Designing a minibinder for a RelE/ParE family toxin

Our target is a type II toxin-antitoxin system RelE/ParE family toxin from Verrucomicrobiae.

Target sequence: MTVEFLDEARWELEEAALWYESREPGLGQRFAREVARVVERIAAHPLLWRERPGGWRRVNCPVFPYQVAYFIRDETIYIAAVAHSHRRPGYWAPRMRP

Starting binder: MSLRERKEELERMLREGRILEFVDSYNDFIDAVRERIYEEAGRRGLSEDAMERALIDVASRLVARFEEEWGERADEYAERNR

The predicted pose of the binder on its target:
């Protein structure tokens, strides 16, 4: 399956990475690498994490307090959010509309 | 269930090859670690910056072993269930 970031998820990744980098040189790069690793795991095992009510799945970043939300449609994996852990789960659901 | 007990259960799941159960439980474990840190930080009155650093530092120590091991186990599972 191919992987595509929704625009909103790409913006969230970029904003978080810039925020971390502003706090400590190199920290934003570490964050971005961790998100990339999570996305690689999703791409390798897209059905491994359970589907939640609302039709999305999520994977926590192991170190940084973020999660990656995704859904599968037409054999494409869509990254719907790169969300801080304290945000309301599922706030990305409106992004899943065709 | 305490964080220590959750961690021991996760270790058992990996040893026994229970990967479907592991990945969702691992998500839940990470959630629980973060909640514990937020509660502790709130009690101590930590700044937001100190809280974020604590989240990163504590999590990195707790998950390191799982992160080294579970990828191989997931690959083995996928091979068996093609």
């Amino acid at each position: 399956m191919t992987v595509e970031f929704l625009d909103e998820a790409r913006w969230e990744l970029e904003e978080a990475a810039l925020w971390y980098e502003s706090r400590e040189p190199g920290l934003g790069q570490r964050f971005a690498r961790e998100v990339a690793r999570v996305v690689e795991r999703i791409a390798a095992h897209p059905l491994l994490w359970r589907e939640r009510p609302g039709g999305w799945r999520r994977v926590n970043c192991p170190v940084f307090p973020y999660q990656v939300a995704y859904f599968i449609r037409d054999e494409t994996i869509y990254i719907a959010a790169v969300a801080h852990s304290h945000r309301r789960p599922g706030y990305w659901a409106p992004r899943m509309r065709p | 269930m305490s964080l220590r007990e959750r961690k021991e259960e996760l270790e058992r799941m990996l040893r026994e090859g229970r990967i479907l159960e592991f990945v969702d439980s691992y998500n839940d474990f990470i959630d629980a670690v973060r909640e514990r840190i937020y509660e502790e930080a709130g009690r101590r009155g930590l700044s937001e910056d100190a809280m974020e650093r604590a989240l990163i530092d504590v999590a990195s120590r707790l998950v390191a072993r799982f992160e080294e091991e579970w990828g191989e186990r997931a690959d083995e599972y996928a091979e068996r269930n093609r």

The structures and effects on binding that follow are a model's predictions, presumably reasonable ones, and none has been measured.

1. We begin with R34L in the binder's second helix. The arginine hydrogen-bonds to the target's N60 and the backbone of C61 and F64, and rests against P65. If we make this swap, the binder is predicted to bind about equally well. Leucine keeps only the P65 contact, while the binder's E35 gains a hydrogen bond to the target's H86, which may partly compensate. The starting sequence remains our working design.

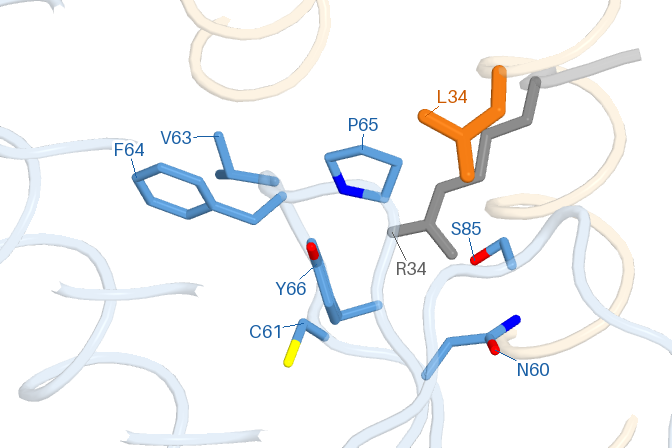
R34L near target N60, C61, F64 and P65, with the old side chain gray, the new one orange and target residues blue. Dashes in these pictures mark polar contacts in a single prediction; only those that persist from model to model count as bonds in the text.

2. One turn back on that helix, we try D31S. The aspartate forms a salt bridge with the target's R58 and a hydrogen bond with N60. Under this swap, predicted binding is worse. Serine preserves the hydrogen bond but has no charge to offer R58, so the missing salt bridge is the likely cost. We keep D31.

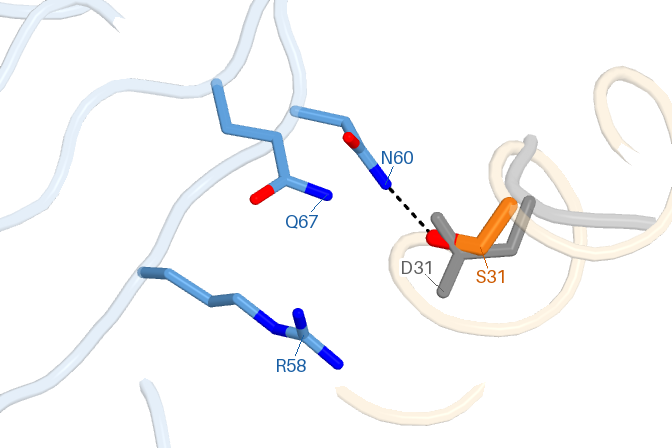
D31S with target R58, N60 and Q67.

3. Now we move to the third helix for G71D, where the glycine makes no lasting contact with the target. With aspartate here, the binder is expected to bind more readily. The new side chain forms a salt bridge with the target's R41, and probably helps by adding a charge pair without giving up a contact. G71D joins the working design.

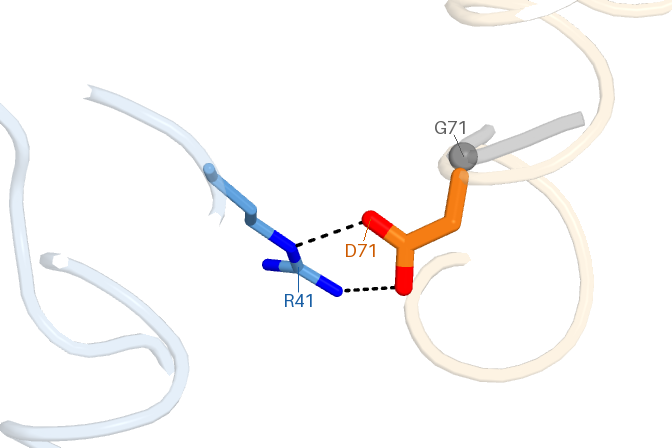
G71D with target R41.

4. With D31H we return to the aspartate that holds the target's R58 and N60. Predicted affinity is severely compromised. Histidine loses the salt bridge and only grazes N60. The binder's W70 gains a contact with target H45, but its L20, D24 and Y38 each lose an interaction. Serine also lacks the charge, so the larger penalty may come from the lost hydrogen bond and a bulky ring disturbing the helix's fit. D31 stays.

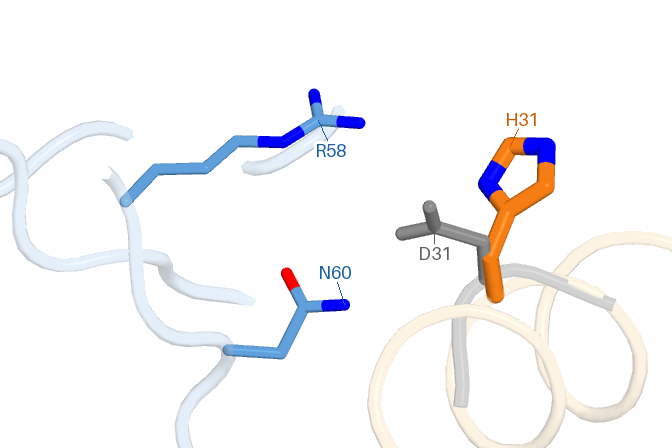
D31H with target R58 and N60.

5. Next is A59I, at a third-helix alanine that lies against the target's V63. The computed verdict is that this swap matters little. Isoleucine touches the same valine, and at the target's S85, a contact from binder R34 appears as a hydrogen bond from binder Y38 disappears. The extra bulk seems to find nothing new to cover, and we keep alanine.

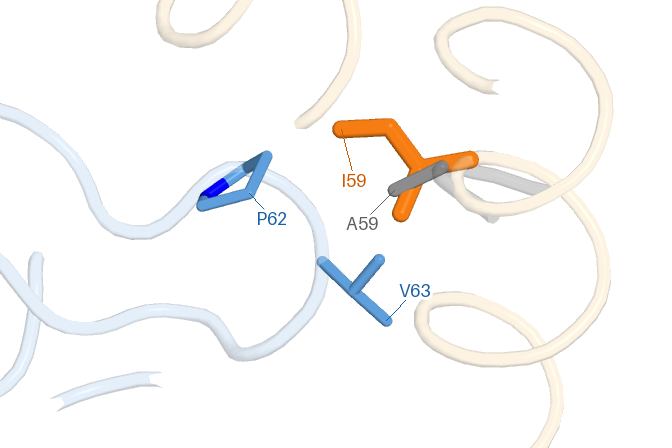
A59I with target P62 and V63.

6. Next door, S60T changes a binder serine that also sits against the target's V63. If we put threonine here, the binder should bind about as well, by prediction. It makes only glancing contact with the target's R30 and V63, so the added methyl group apparently contributes little. The working design is unchanged.

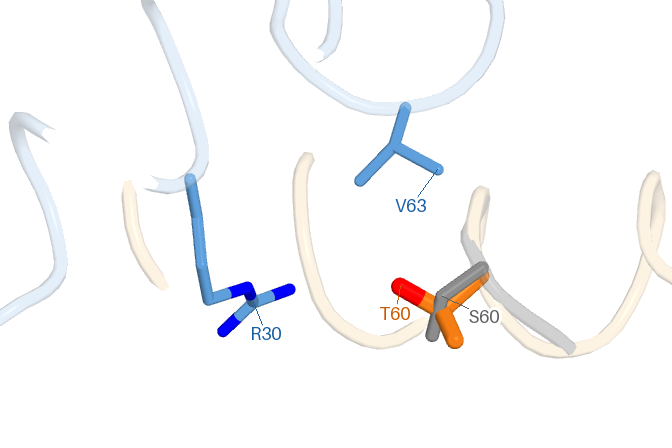
S60T with target R30 and V63.

7. Farther along the third helix comes E67K. This glutamate forms salt bridges with the target's R37 and R41 and leans on P62. Under the swap, modelled binding is far worse. Lysine finds no stable partner. Although binder N27 gains a hydrogen bond, the binder's Y38, R53 and I56 lose contacts with the target's S85, E24 and V63, respectively. A positive charge facing two arginines probably turns attraction into repulsion and unsettles the wider interface. We keep E67.

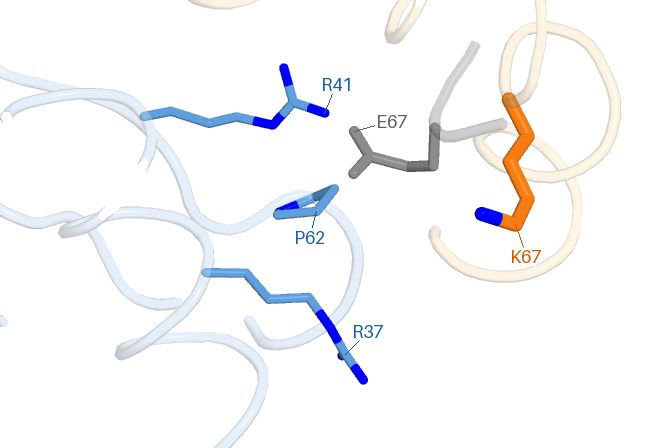
E67K with target R37, R41 and P62.

8. Back on the second helix, V23I enlarges a valine nestled against the target's L48 and W49. The binder is now predicted to bind less readily. Isoleucine touches both residues, but binder D24 loses its hydrogen bond to the target's R50 backbone, and binder A74 comes away from target H45. Perhaps this spot is already full, and one more carbon nudges the neighbors out of place. Valine stays.

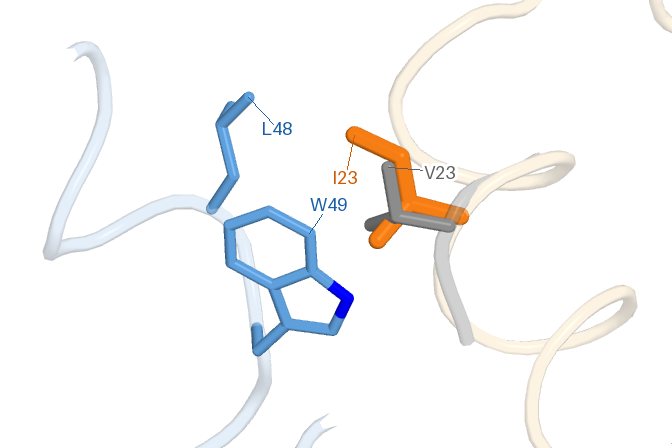
V23I with target L48 and W49.

9. On the same helix, D28E lengthens an aspartate that only brushes the target's R50 and R58. Predicted affinity is essentially unaltered. Glutamate does reach R50 to form a salt bridge, but that arginine already pairs with the binder's D24, so a second partner may add little. We do not carry the swap forward.

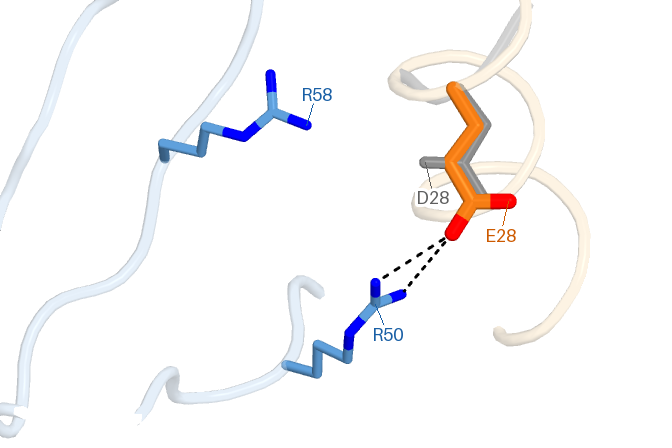
D28E with target R50 and R58.

10. In L55T, we replace a third-helix leucine that rests on the target's P65. The model judges the swap to be of little consequence for binding. Threonine still touches the proline, although binder E67 loses its salt bridge to target R37. A smaller, uncharged side chain seems adequate here, but without a gain we keep leucine.

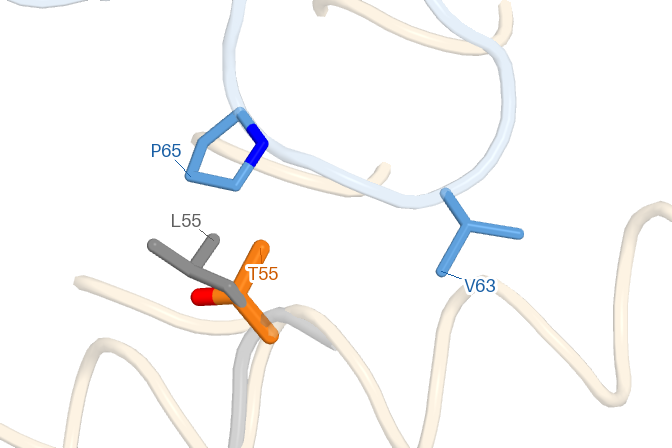
L55T with target V63 and P65.

11. Now consider W70L, where the binder's tryptophan spans the target's R41, L48 and W49. If leucine takes its place, we expect binding to be about the same. Of those partners it keeps only R41, against which the binder's D71 now also settles. The large ring appears dispensable, though the working design retains it, since the swap offers no advantage.

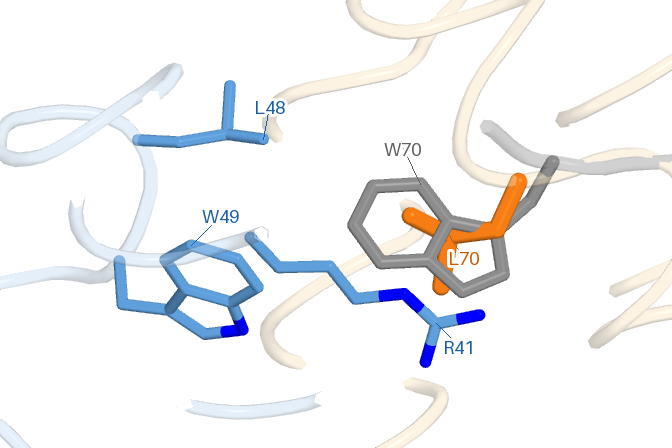
W70L with target R41, L48 and W49.

12. Near the start of the third helix, M51L changes a methionine that just skims the target's H86. Under this swap, computed binding is largely unaffected. Leucine has no persistent contact, and the binder's D24 and E67 each lose a salt bridge while its I56 leaves target V63. The contacts do not explain why those losses cost so little. We keep methionine.

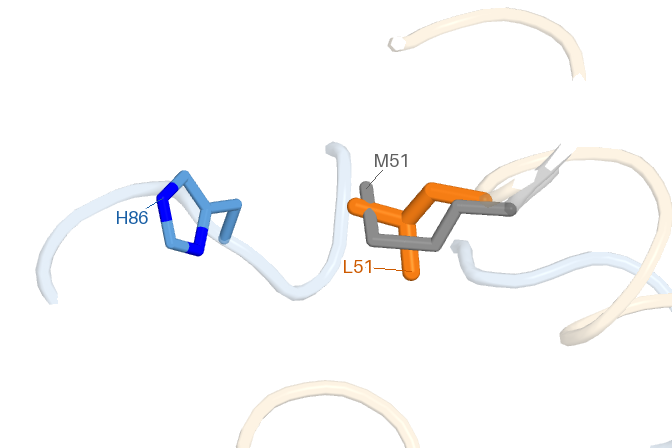
M51L with target H86.

13. We turn to D24M in the second helix. The aspartate lies along the target's R50, forming a salt bridge with its side chain and a hydrogen bond with its backbone. With methionine, the binder is predicted to bind less readily. It still touches R50, and binder N27 nestles against target N60, but both polar links to R50 are gone. Nonpolar contact seems a poor substitute for them, so D24 stays.

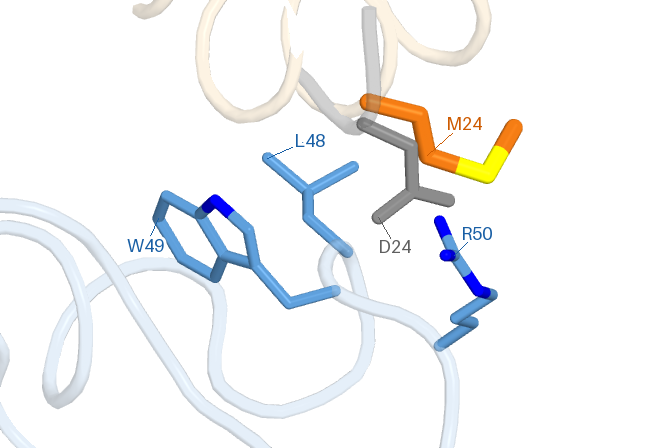
D24M with target L48, W49 and R50.

14. With W70F we revisit the tryptophan that contacts the target's R41, L48 and W49. Predicted affinity is improved. Phenylalanine keeps R41 and W49 and gives up L48. A compact aromatic ring may fit more comfortably than tryptophan while reaching W49, which leucine misses, though the contacts alone do not explain the gain. The working design now carries W70F alongside G71D.

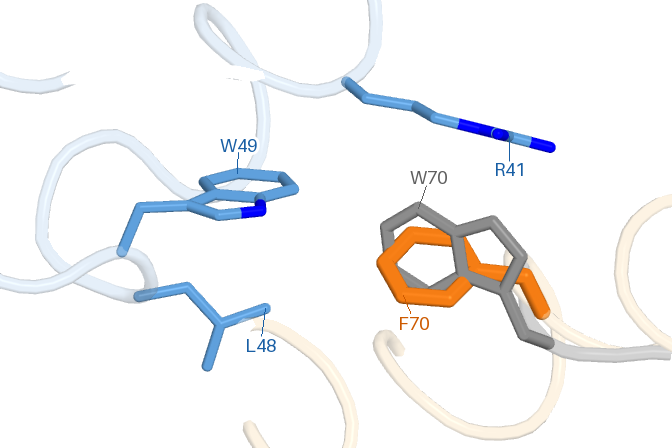
W70F with target R41, L48 and W49.

15. Toward the end of the second helix, Y38E replaces a tyrosine that leans on the target's H86. The computed verdict is little change in binding. Glutamate maintains the contact and adds a hydrogen bond to the histidine, perhaps making up for the lost ring. Either side chain seems acceptable, and we stay with tyrosine.

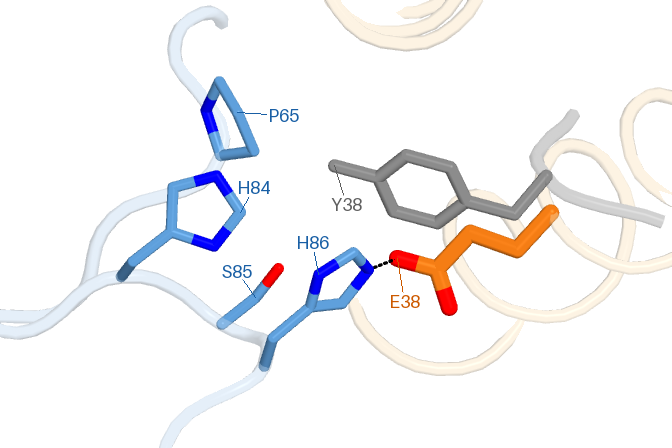
Y38E with target P65, H84, S85 and H86.

16. On the third helix we try E52M. The glutamate lies against the target's W19 and hydrogen-bonds to Y20 and H84. If we make this swap, the binder is expected to bind worse. Methionine touches the target's W19, Y20, R23 and L27, but makes neither hydrogen bond. Elsewhere some contacts form, while binder D24 loses its bond to the target's R50 backbone and binder S60 leaves target V63. The broader contact apparently cannot replace the specific polar bonds. We keep E52.

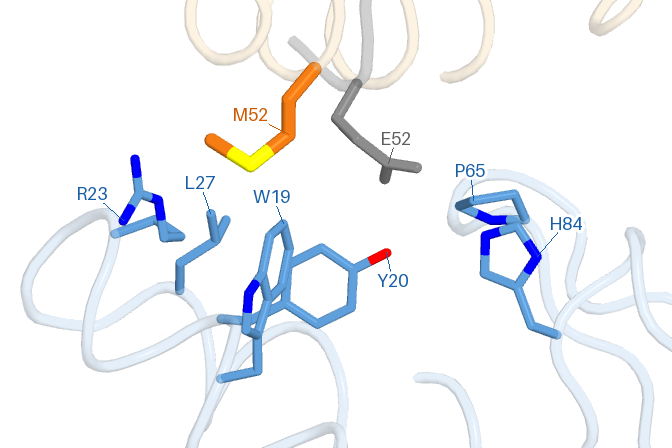
E52M with target W19, Y20, R23, L27, P65 and H84.

17. E52K puts a positive charge in place of that same glutamate, the partner of the target's W19, Y20 and H84. Under this swap, predicted binding is worse. Lysine retains only W19, and binder S60 again leaves target V63. Since neutral methionine also does worse, the likely shared cause is the loss of the carboxylate's hydrogen bonds. Glutamate stays.

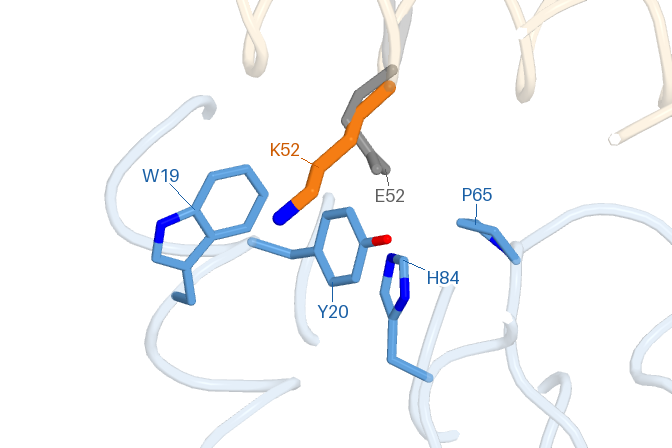
E52K with target W19, Y20, P65 and H84.

18. With L55R we return to the binder leucine on the target's P65. The binder is now modelled as binding less readily. Arginine keeps the proline contact and adds a hydrogen bond to target H86, but the binder's distant D24 loses its bond to the target's R50 backbone. Given that threonine is tolerated, arginine's length or charge may be shifting the binder's fit. We keep leucine.

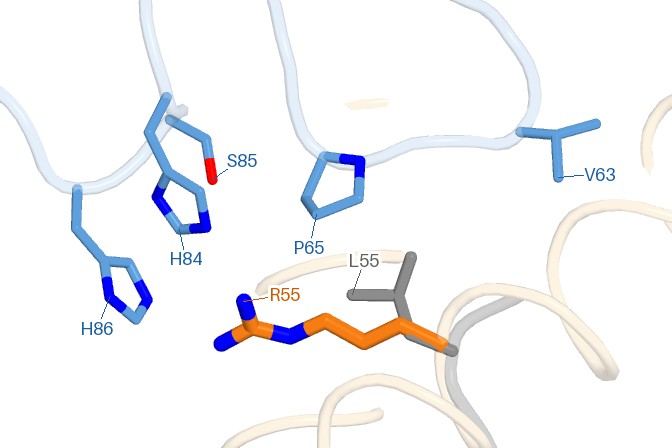
L55R with target V63, P65, H84, S85 and H86.

The best design overall carries G71D and W70F. It is predicted to bind better than the starting binder, and its interface is modelled with confidence.

Final binder: MSLRERKEELERMLREGRILEFVDSYNDFIDAVRERIYEEAGRRGLSEDAMERALIDVASRLVARFEEEFDERADEYAERNR

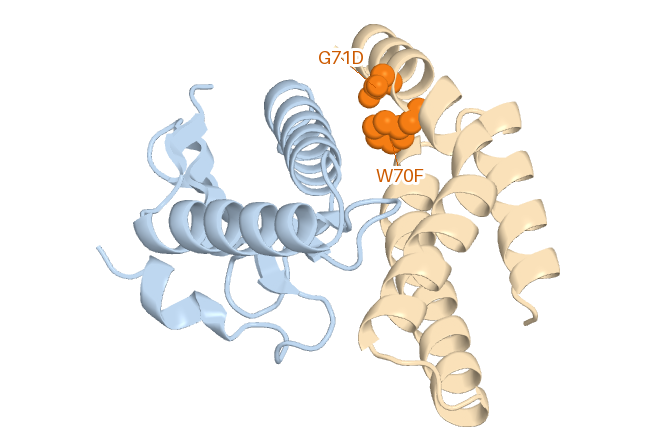
The final complex, with the target pale blue, the binder pale orange and the changed side chains, F70 and D71, as orange spheres.

So what does this target want? The predictions favor acidic side chains that meet its arginines: binder D24 at R50, D31 at R58, and E67 and D71 at R41. They also favor glutamate at binder position 52, hydrogen-bonding to the target's Y20 and H84. An extra salt bridge is no guarantee, however, as D28E shows.

At the target's L48 and W49 patch, the predictions favor a measured fit, with valine at binder position 23 and phenylalanine at 70. The binder's I19, L20 and Y77 also cover L48, and its I56 lies on the target's V63 and F64, though none of these is tested by a swap. Binder positions 34, 38, 59 and 60 accept the alternatives tried, and position 55 accepts threonine.

The predictions argue against removing the carboxylates at binder positions 24, 31, 52 and 67, above all by putting histidine at 31 or lysine at 67. They also disfavor isoleucine at 23 and arginine at 55. On this surface, the favored binder keeps its acids paired and its nonpolar side chains no larger than the space seems to allow.